A proline sits in an exposed strand of the serotype 2 fimbrial subunit of Bordetella pertussis, with an isoleucine two places along and charged residues nearby. This surface is the target of a 70-residue minibinder. Every structure and every effect on binding described here comes from computation, not measurement.

Target sequence: DDGTIVITGTITDTTCVIEDPSGPNHTKVVQLPKISKNALKANGDQAGRTPFIIKLKDCPSSLGNGVKAYFEPGPTTDYSTGDLRAYKMVYATNPQTQLSNITAATEAQGVQVRISNLNDSKITMGANEATQQAAGFDPEVQTGGTSRTVTMRYLASYVKKNGDVEASAITTYVGFSVVYP

Starting binder: GFRLDDVAASQEGDRRKFELVFAVTDEGKDRELRETDTIEFDPADSAEFLRKMKEAEERAEKIFEELLKQ

Here is the predicted structure of the unmutated complex.
Amino acid sequence: DDGTIVITGTITDTTCVIEDPSGPNHTKVVQLPKISKNALKANGDQAGRTPFIIKLKDCPSSLGNGVKAYFEPGPTTDYSTGDLRAYKMVYATNPQTQLSNITAATEAQGVQVRISNLNDSKITMGANEATQQAAGFDPEVQTGGTSRTVTMRYLASYVKKNGDVEASAITTYVGFSVVYP
Amino acid sequence: GFRLDDVAASQEGDRRKFELVFAVTDEGKDRELRETDTIEFDPADSAEFLRKMKEAEERAEKIFEELLKQ
Repeated sequence: DDGTIVITGTITDTTCVIEDPSGPNHTKVVQLPKISKNALKANGDQAGRTPFIIKLKDCPSSLGNGVKAYFEPGPTTDYSTGDLRAYKMVYATNPQTQLSNITAATEAQGVQVRISNLNDSKITMGANEATQQAAGFDPEVQTGGTSRTVTMRYLASYVKKNGDVEASAITTYVGFSVVYP
Repeated sequence: GFRLDDVAASQEGDRRKFELVFAVTDEGKDRELRETDTIEFDPADSAEFLRKMKEAEERAEKIFEELLKQ
């Protein structure tokens, strides 16, 4: 199976500049690997862990520790599992095209997408900011001046759910915003 | 501090490949040190992923320890 996760950013309080993902919509595509469905046998099994980065620059020198992402509830959120629903890919070359109509796509059976901290602890989709448990990251000096950078680091993976996994390419979507201390 | 600063992912056959960039900020000398490393593993094998990520981190930390003395 090929999986594609599209990460988008929303800036609600502009303290820093989002350097990565770049572009006007700050969209990051996290490509999960092709794996055999046999890697996902029991409910809760995970495979295809892929780190991804959200990088901020030009942060003020007064910025405190613990800057984190908040992964926002949206049409793909499964509140009962705390993971993202996965959908069979219709547009193989541009997952962003599918975002505008994600709920019209056929939901993949037996698999969802999990977002985790680098230590493999779950970040609960659909939770509020205080309970979602995304890890925070401390600012670093940006060379040549007094500004700071923040490099946020998380994982995406397949996660087995009830039902048989069908071999298919899948995609999902989650928005994010930056939470400043 | 020491961090994973970038990842480029690809797949060759049944093997997942990450090109990793590690960085550390040396505030005393107003510089950022960067080291690249590459790991390959079976993407279905969670233990191999975790082990190889930790090994790559350790290799980069050793290199930075030496460079920071300069």

The proline is target P51, and binder V7, F18 and F49 gather around it. Each variant is made from the template, the best design so far, and compared with it. Substitutions carry forward only when a variant becomes the template.

Q: What do T25->H in the binder's second strand and E27->A in the following loop do?

A: Predicted binding is about the same. Binder T25 only grazes target E140 and V141, whereas histidine rests against V141. Alanine gives up the glutamate's contact with that same valine, so the effects may cancel.

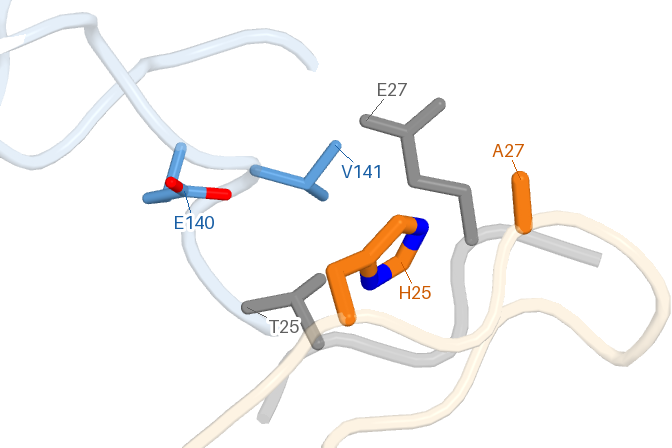
T25->H and E27->A near target E140 and V141, with old side chains gray, new ones orange and target residues blue. Each close-up shows one of several predicted models, with close polar atoms joined by dashes; only those that persist from model to model count as bonds in the text.

Q: What about R16->M in the second strand, with A44->D in the loop before the helix?

A: This variant is a far poorer predicted binder. Methionine still touches target P33 but cannot make the arginine's hydrogen bonds to target T50 and the Q31 backbone. Aspartate, where alanine hardly reached, meets target I35, S36 and A39 and hydrogen-bonds to the S36 backbone. The cost could lie in the lost bonds, in a charge beside nonpolar residues, or in both.

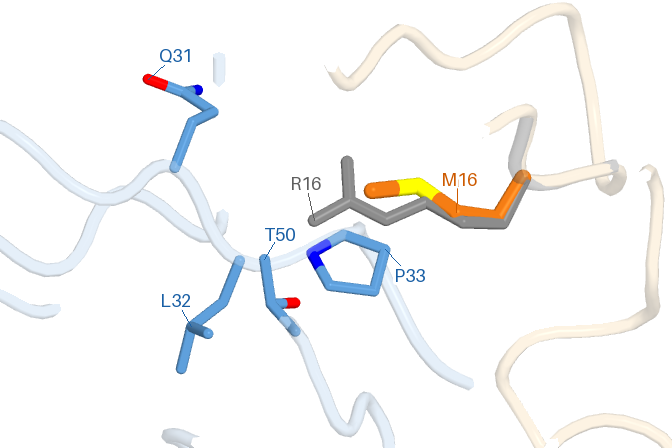
R16->M beside target Q31, P33 and T50.

Q: Does shortening a loop side chain, E27->D, matter?

A: It is computed to be slightly favorable, and this variant becomes the template. Both acids lie against target V141, so the contacts do not explain the gain.

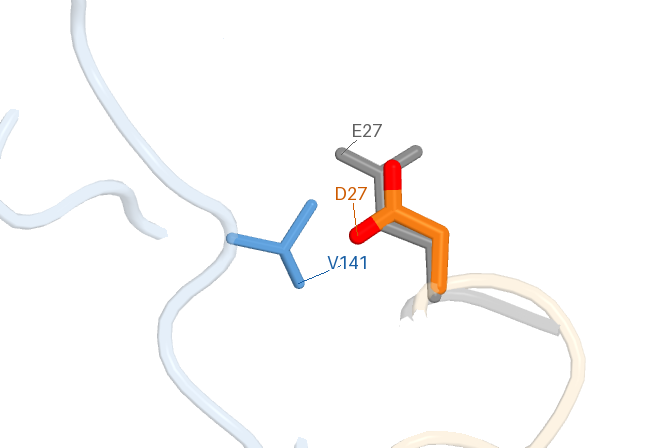
E27->D next to target V141.

Q: How does T36->S, in the third strand, fare?

A: The prediction hardly moves. Neither side chain keeps a contact with the target, so the missing methyl group probably has no part in the interface.

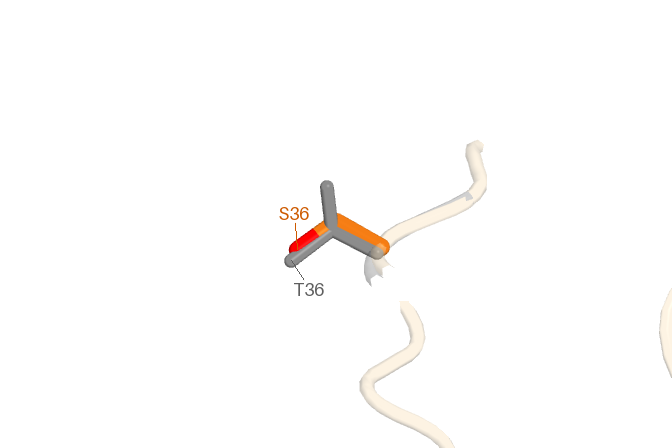
T36->S, with no target residue near enough to show.

Q: What happens with R16->Q and F18->L in the second strand, plus D27->A in the loop?

A: The result is a better predicted binder, and all three substitutions enter the template. Glutamine loses the arginine's bond to target Q31 but keeps the P33 contact and the T50 hydrogen bond. It also touches target G48 and bonds to the R49 backbone. Leucine stays on target P51 without the phenylalanine's T50 contact, and alanine still touches target V141. An amide can donate and accept hydrogen bonds, which may suit this spot better than methionine does, but the credit cannot be divided among the three.

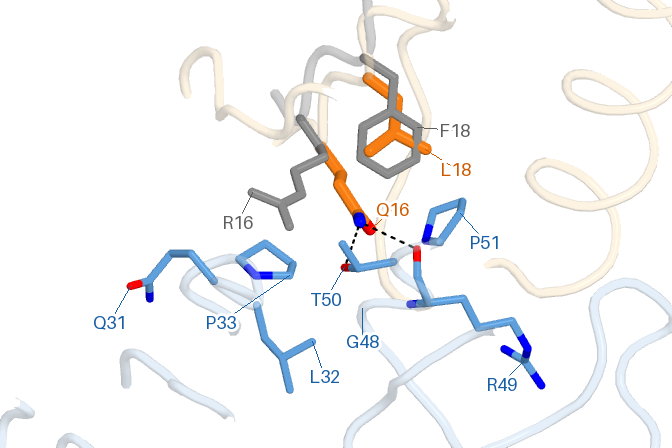
R16->Q and F18->L among target Q31, P33, G48, R49, T50 and P51.

Q: What does a larger ring in the helix, F49->W, do?

A: It is computed to be roughly neutral. Tryptophan lies against target R49 and L155 just as phenylalanine does, and the extra ring finds no new partner.

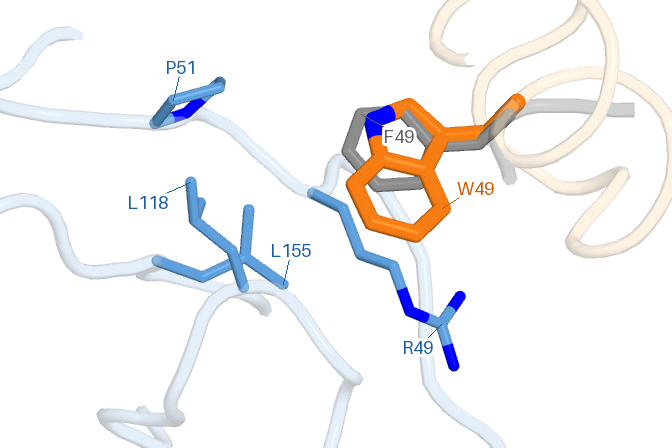
F49->W with target R49, P51, L118 and L155.

Q: Suppose a branch moves closer to the backbone, with L18->I?

A: Predicted binding stays level. Isoleucine keeps the leucine's contact with target P51 and adds T50. Either aliphatic shape seems able to cover the proline.

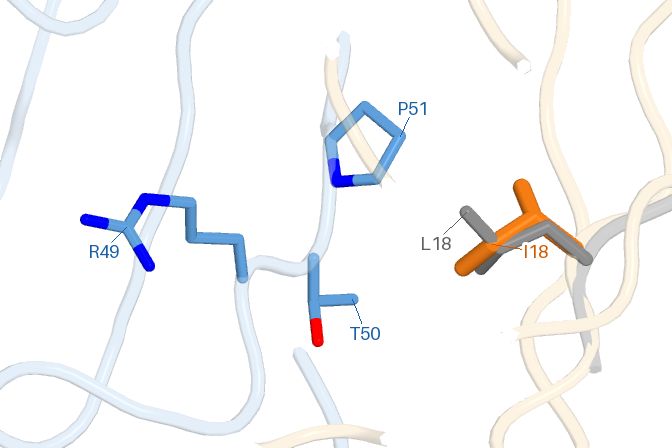
L18->I near target R49, T50 and P51.

Q: What follows from D30->V in the third strand?

A: Little changes in the prediction. Aspartate touches target T143 and hydrogen-bonds to the G144 backbone, while valine makes no lasting contact. Those interactions appear dispensable, although a salt bridge gained between binder R3 and target E140 may compensate.

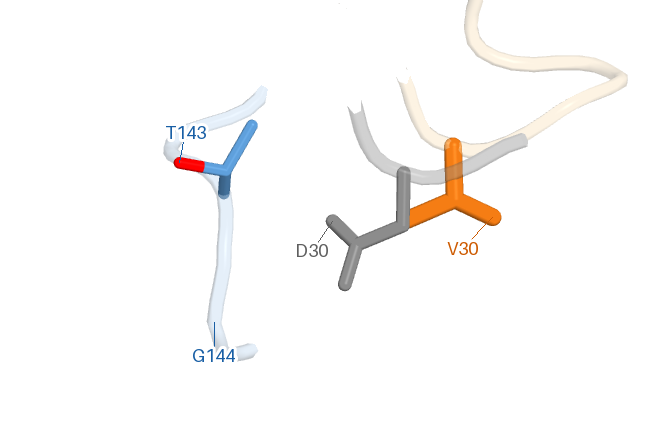
D30->V by target T143 and G144.

Q: How does the first strand take A9->P?

A: The variant is about equal to the template as a predicted binder. Alanine only brushes target Q31 and T50, and proline settles against T50. Proline often disrupts strands because it lacks a backbone NH, yet this position appears to accept it.

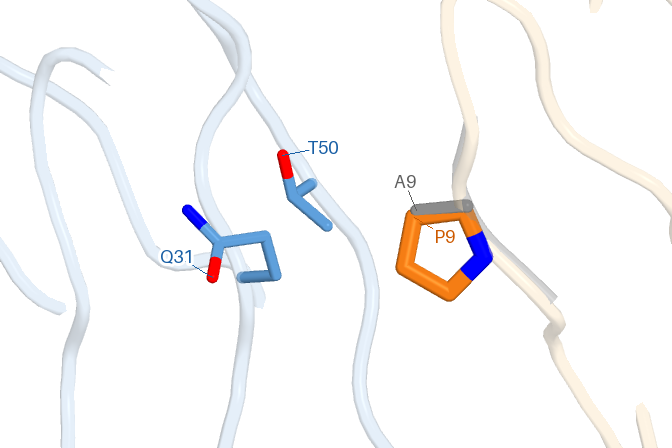
A9->P beside target Q31 and T50.

Q: What about L4->Y in the first strand, together with D30->N?

A: The pair is computed to be unfavorable. Tyrosine keeps the leucine's contact with target I53 and adds packing and a backbone hydrogen bond with target R153. Asparagine lets go of target T143 and G144, and binder G1 loses its backbone bond to target E140. Since valine at position 30 sheds the same contacts harmlessly, suspicion falls on the bulky tyrosine, though it is not tested alone.

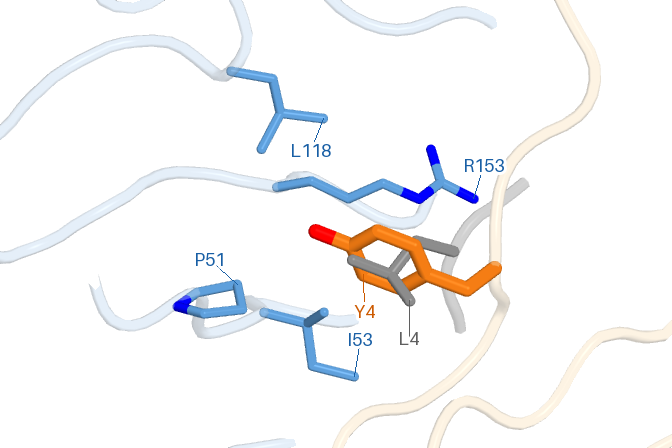
L4->Y among target P51, I53, L118 and R153.

Q: And if L18->I is paired with R31->T in the third strand?

A: The computed effect is negligible. Isoleucine covers target P51 as leucine does, and at binder position 31 both arginine and threonine scarcely reach target T143.

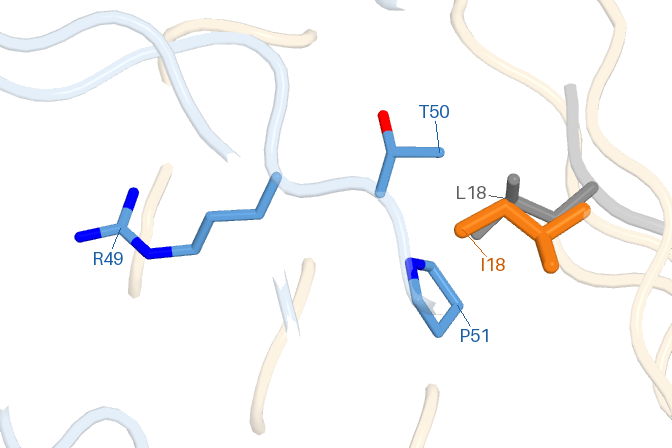
L18->I with target R49, T50 and P51.

Q: What comes of V7->W in the first strand, with D30->H?

A: It is a much poorer predicted binder. In the template, valine sits on target P51 and I53, and aspartate meets target T143 and G144. The variant cannot be placed reliably on the target, so its contacts are unknown. Tryptophan may be too large for the valine's space, but histidine could contribute too.

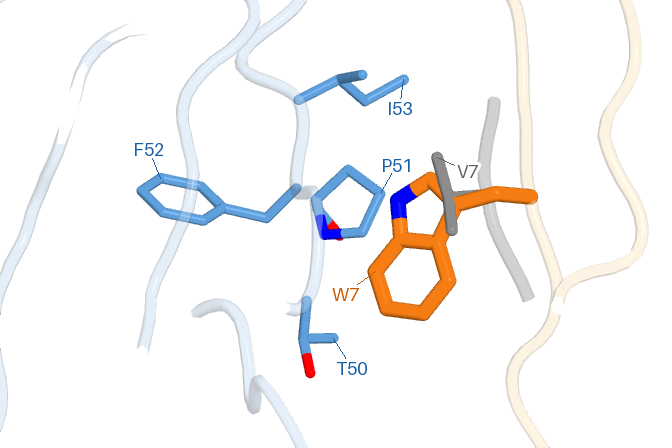
V7->W near target T50, P51, F52 and I53.

Q: What does L4->D do by itself?

A: This substitution is computed to be strongly unfavorable. Leucine rests on target I53, and aspartate touches both I53 and F52, but the whole binder shifts. Binder D5 loses its salt bridge to target K55 and its hydrogen bond to T151, and binder G1 loses its bond to target E140. New contacts from binder F2 do not make up for this. A likely reason is that a carboxylate gives up water against a nonpolar surface and gets little in return.

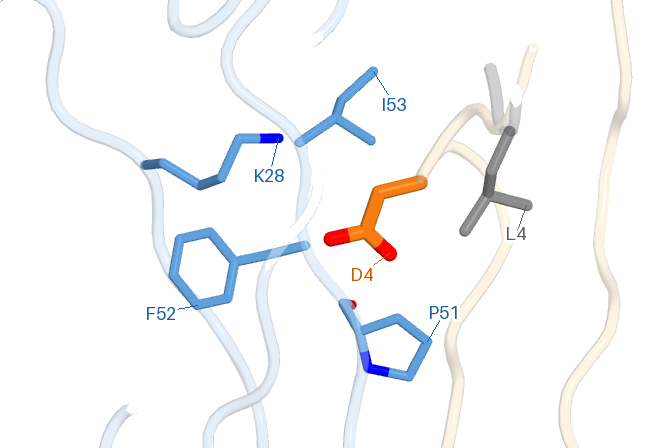
L4->D near target K28, P51, F52 and I53, with the old binder laid onto the new pose.

Q: Does K54->G in the helix make a difference?

A: Essentially none is predicted. Neither residue holds a contact with the target. Glycine generally destabilizes helices, but no such cost shows in this comparison.

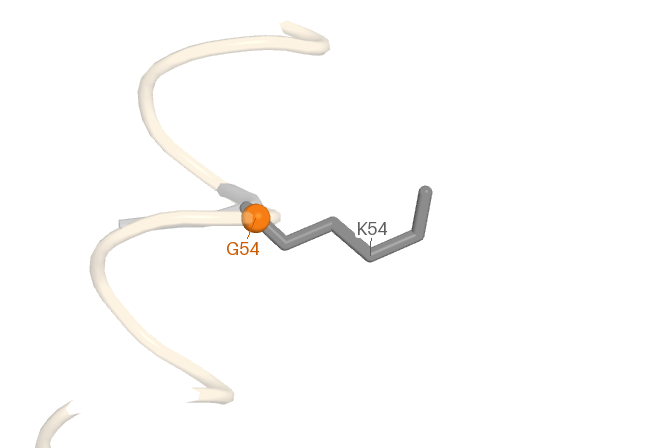
K54->G, with no target residue within drawing distance.

Q: How do V7->I and A44->M fare together?

A: They make a far poorer predicted binder. Isoleucine keeps the valine's contacts with target P51 and I53 and adds F52, while methionine touches target A39 as alanine does. Binder L4 moves from target I53 to R153, but that also happens in neutral variants, so the contacts give no clear explanation. Crowding at position 7 would fit the tryptophan result, although methionine cannot be cleared.

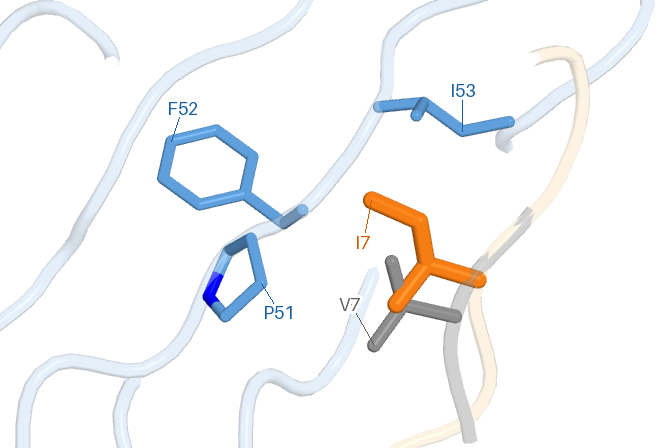
V7->I against target P51, F52 and I53.

Q: What if a hydroxyl is added, with A9->S?

A: The substitution is computed to be about neutral. Serine hydrogen-bonds to the backbone of target Q31, a residue that alanine only skims, while binder D5 loses its bond to target T151. One bond may simply be traded for another.

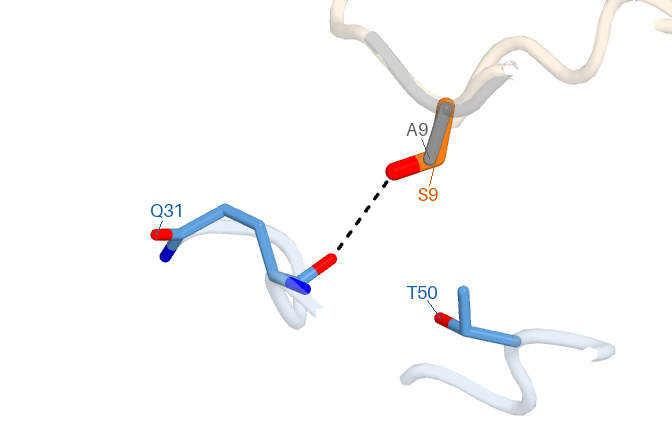
A9->S next to target Q31 and T50.

Q: What about G1->N at the binder's amino terminus, with A44->I?

A: Predicted binding is much as before. Asparagine keeps the glycine's backbone bond to target E140, which needs no particular side chain, and isoleucine takes over the alanine's contact with target A39. Position 44 can evidently hold a larger nonpolar residue, which adds to the suspicion that V7->I was costly.

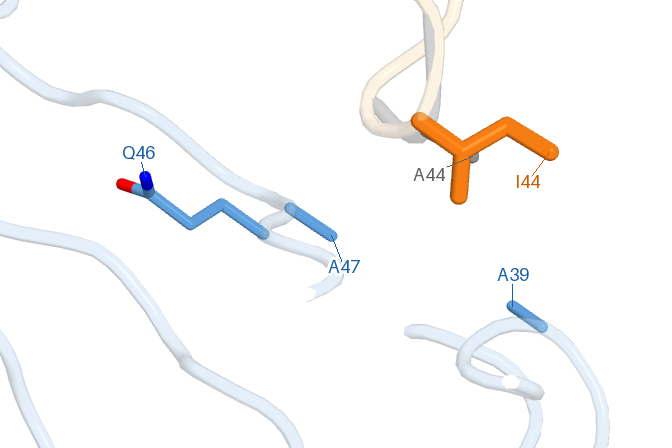
A44->I near target A39, Q46 and A47.

Q: What happens when A9->P is combined with L50->F in the helix?

A: The variant is a slightly better predicted binder and becomes the template. Proline again rests on target T50. Where leucine only grazes target L118 and D120, phenylalanine lies against R49 and D120, and aromatic rings often pair well with arginine. Since A9->P alone is neutral, the gain probably comes from the phenylalanine, alone or in concert with the proline.

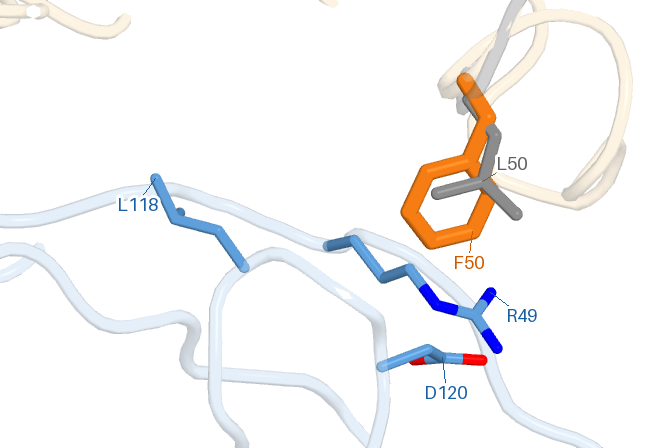
L50->F beside target R49, L118 and D120.

This last template is the best design overall and a far better predicted binder than the start, with a confidently modelled interface. It differs from the start by A9->P, R16->Q, F18->L, E27->A (by way of aspartate) and L50->F.

Final binder: GFRLDDVAPSQEGDRQKLELVFAVTDAGKDRELRETDTIEFDPADSAEFFRKMKEAEERAEKIFEELLKQ

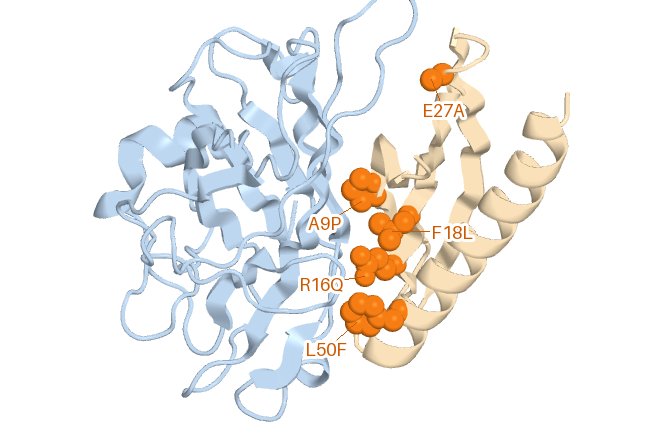
The final complex, with the target pale blue, the binder pale orange and side chains that differ from the start as orange spheres.

So what does this target want? The predictions favor modestly sized nonpolar side chains over target P51 and I53: leucine at binder position 4, valine at 7, and leucine or isoleucine at 18. Beside them, binder D5 pairs with target K55 and T151, though it is never substituted. At binder position 16, the favored design has glutamine, bonding to target T50 and the R49 backbone, introduced together with two other substitutions. In the helix, the predictions favor aromatic rings at positions 49 and 50, against target R49.

Binder positions 9, 36 and 54 tolerate the substitutions tried, and an added contact does not by itself improve predicted binding. The clearest thing to avoid is aspartate at binder position 4. With less certainty, because each comes paired with another substitution, the predictions also disfavor tyrosine at 4, residues larger than valine at 7, methionine at 16, and aspartate or methionine at 44.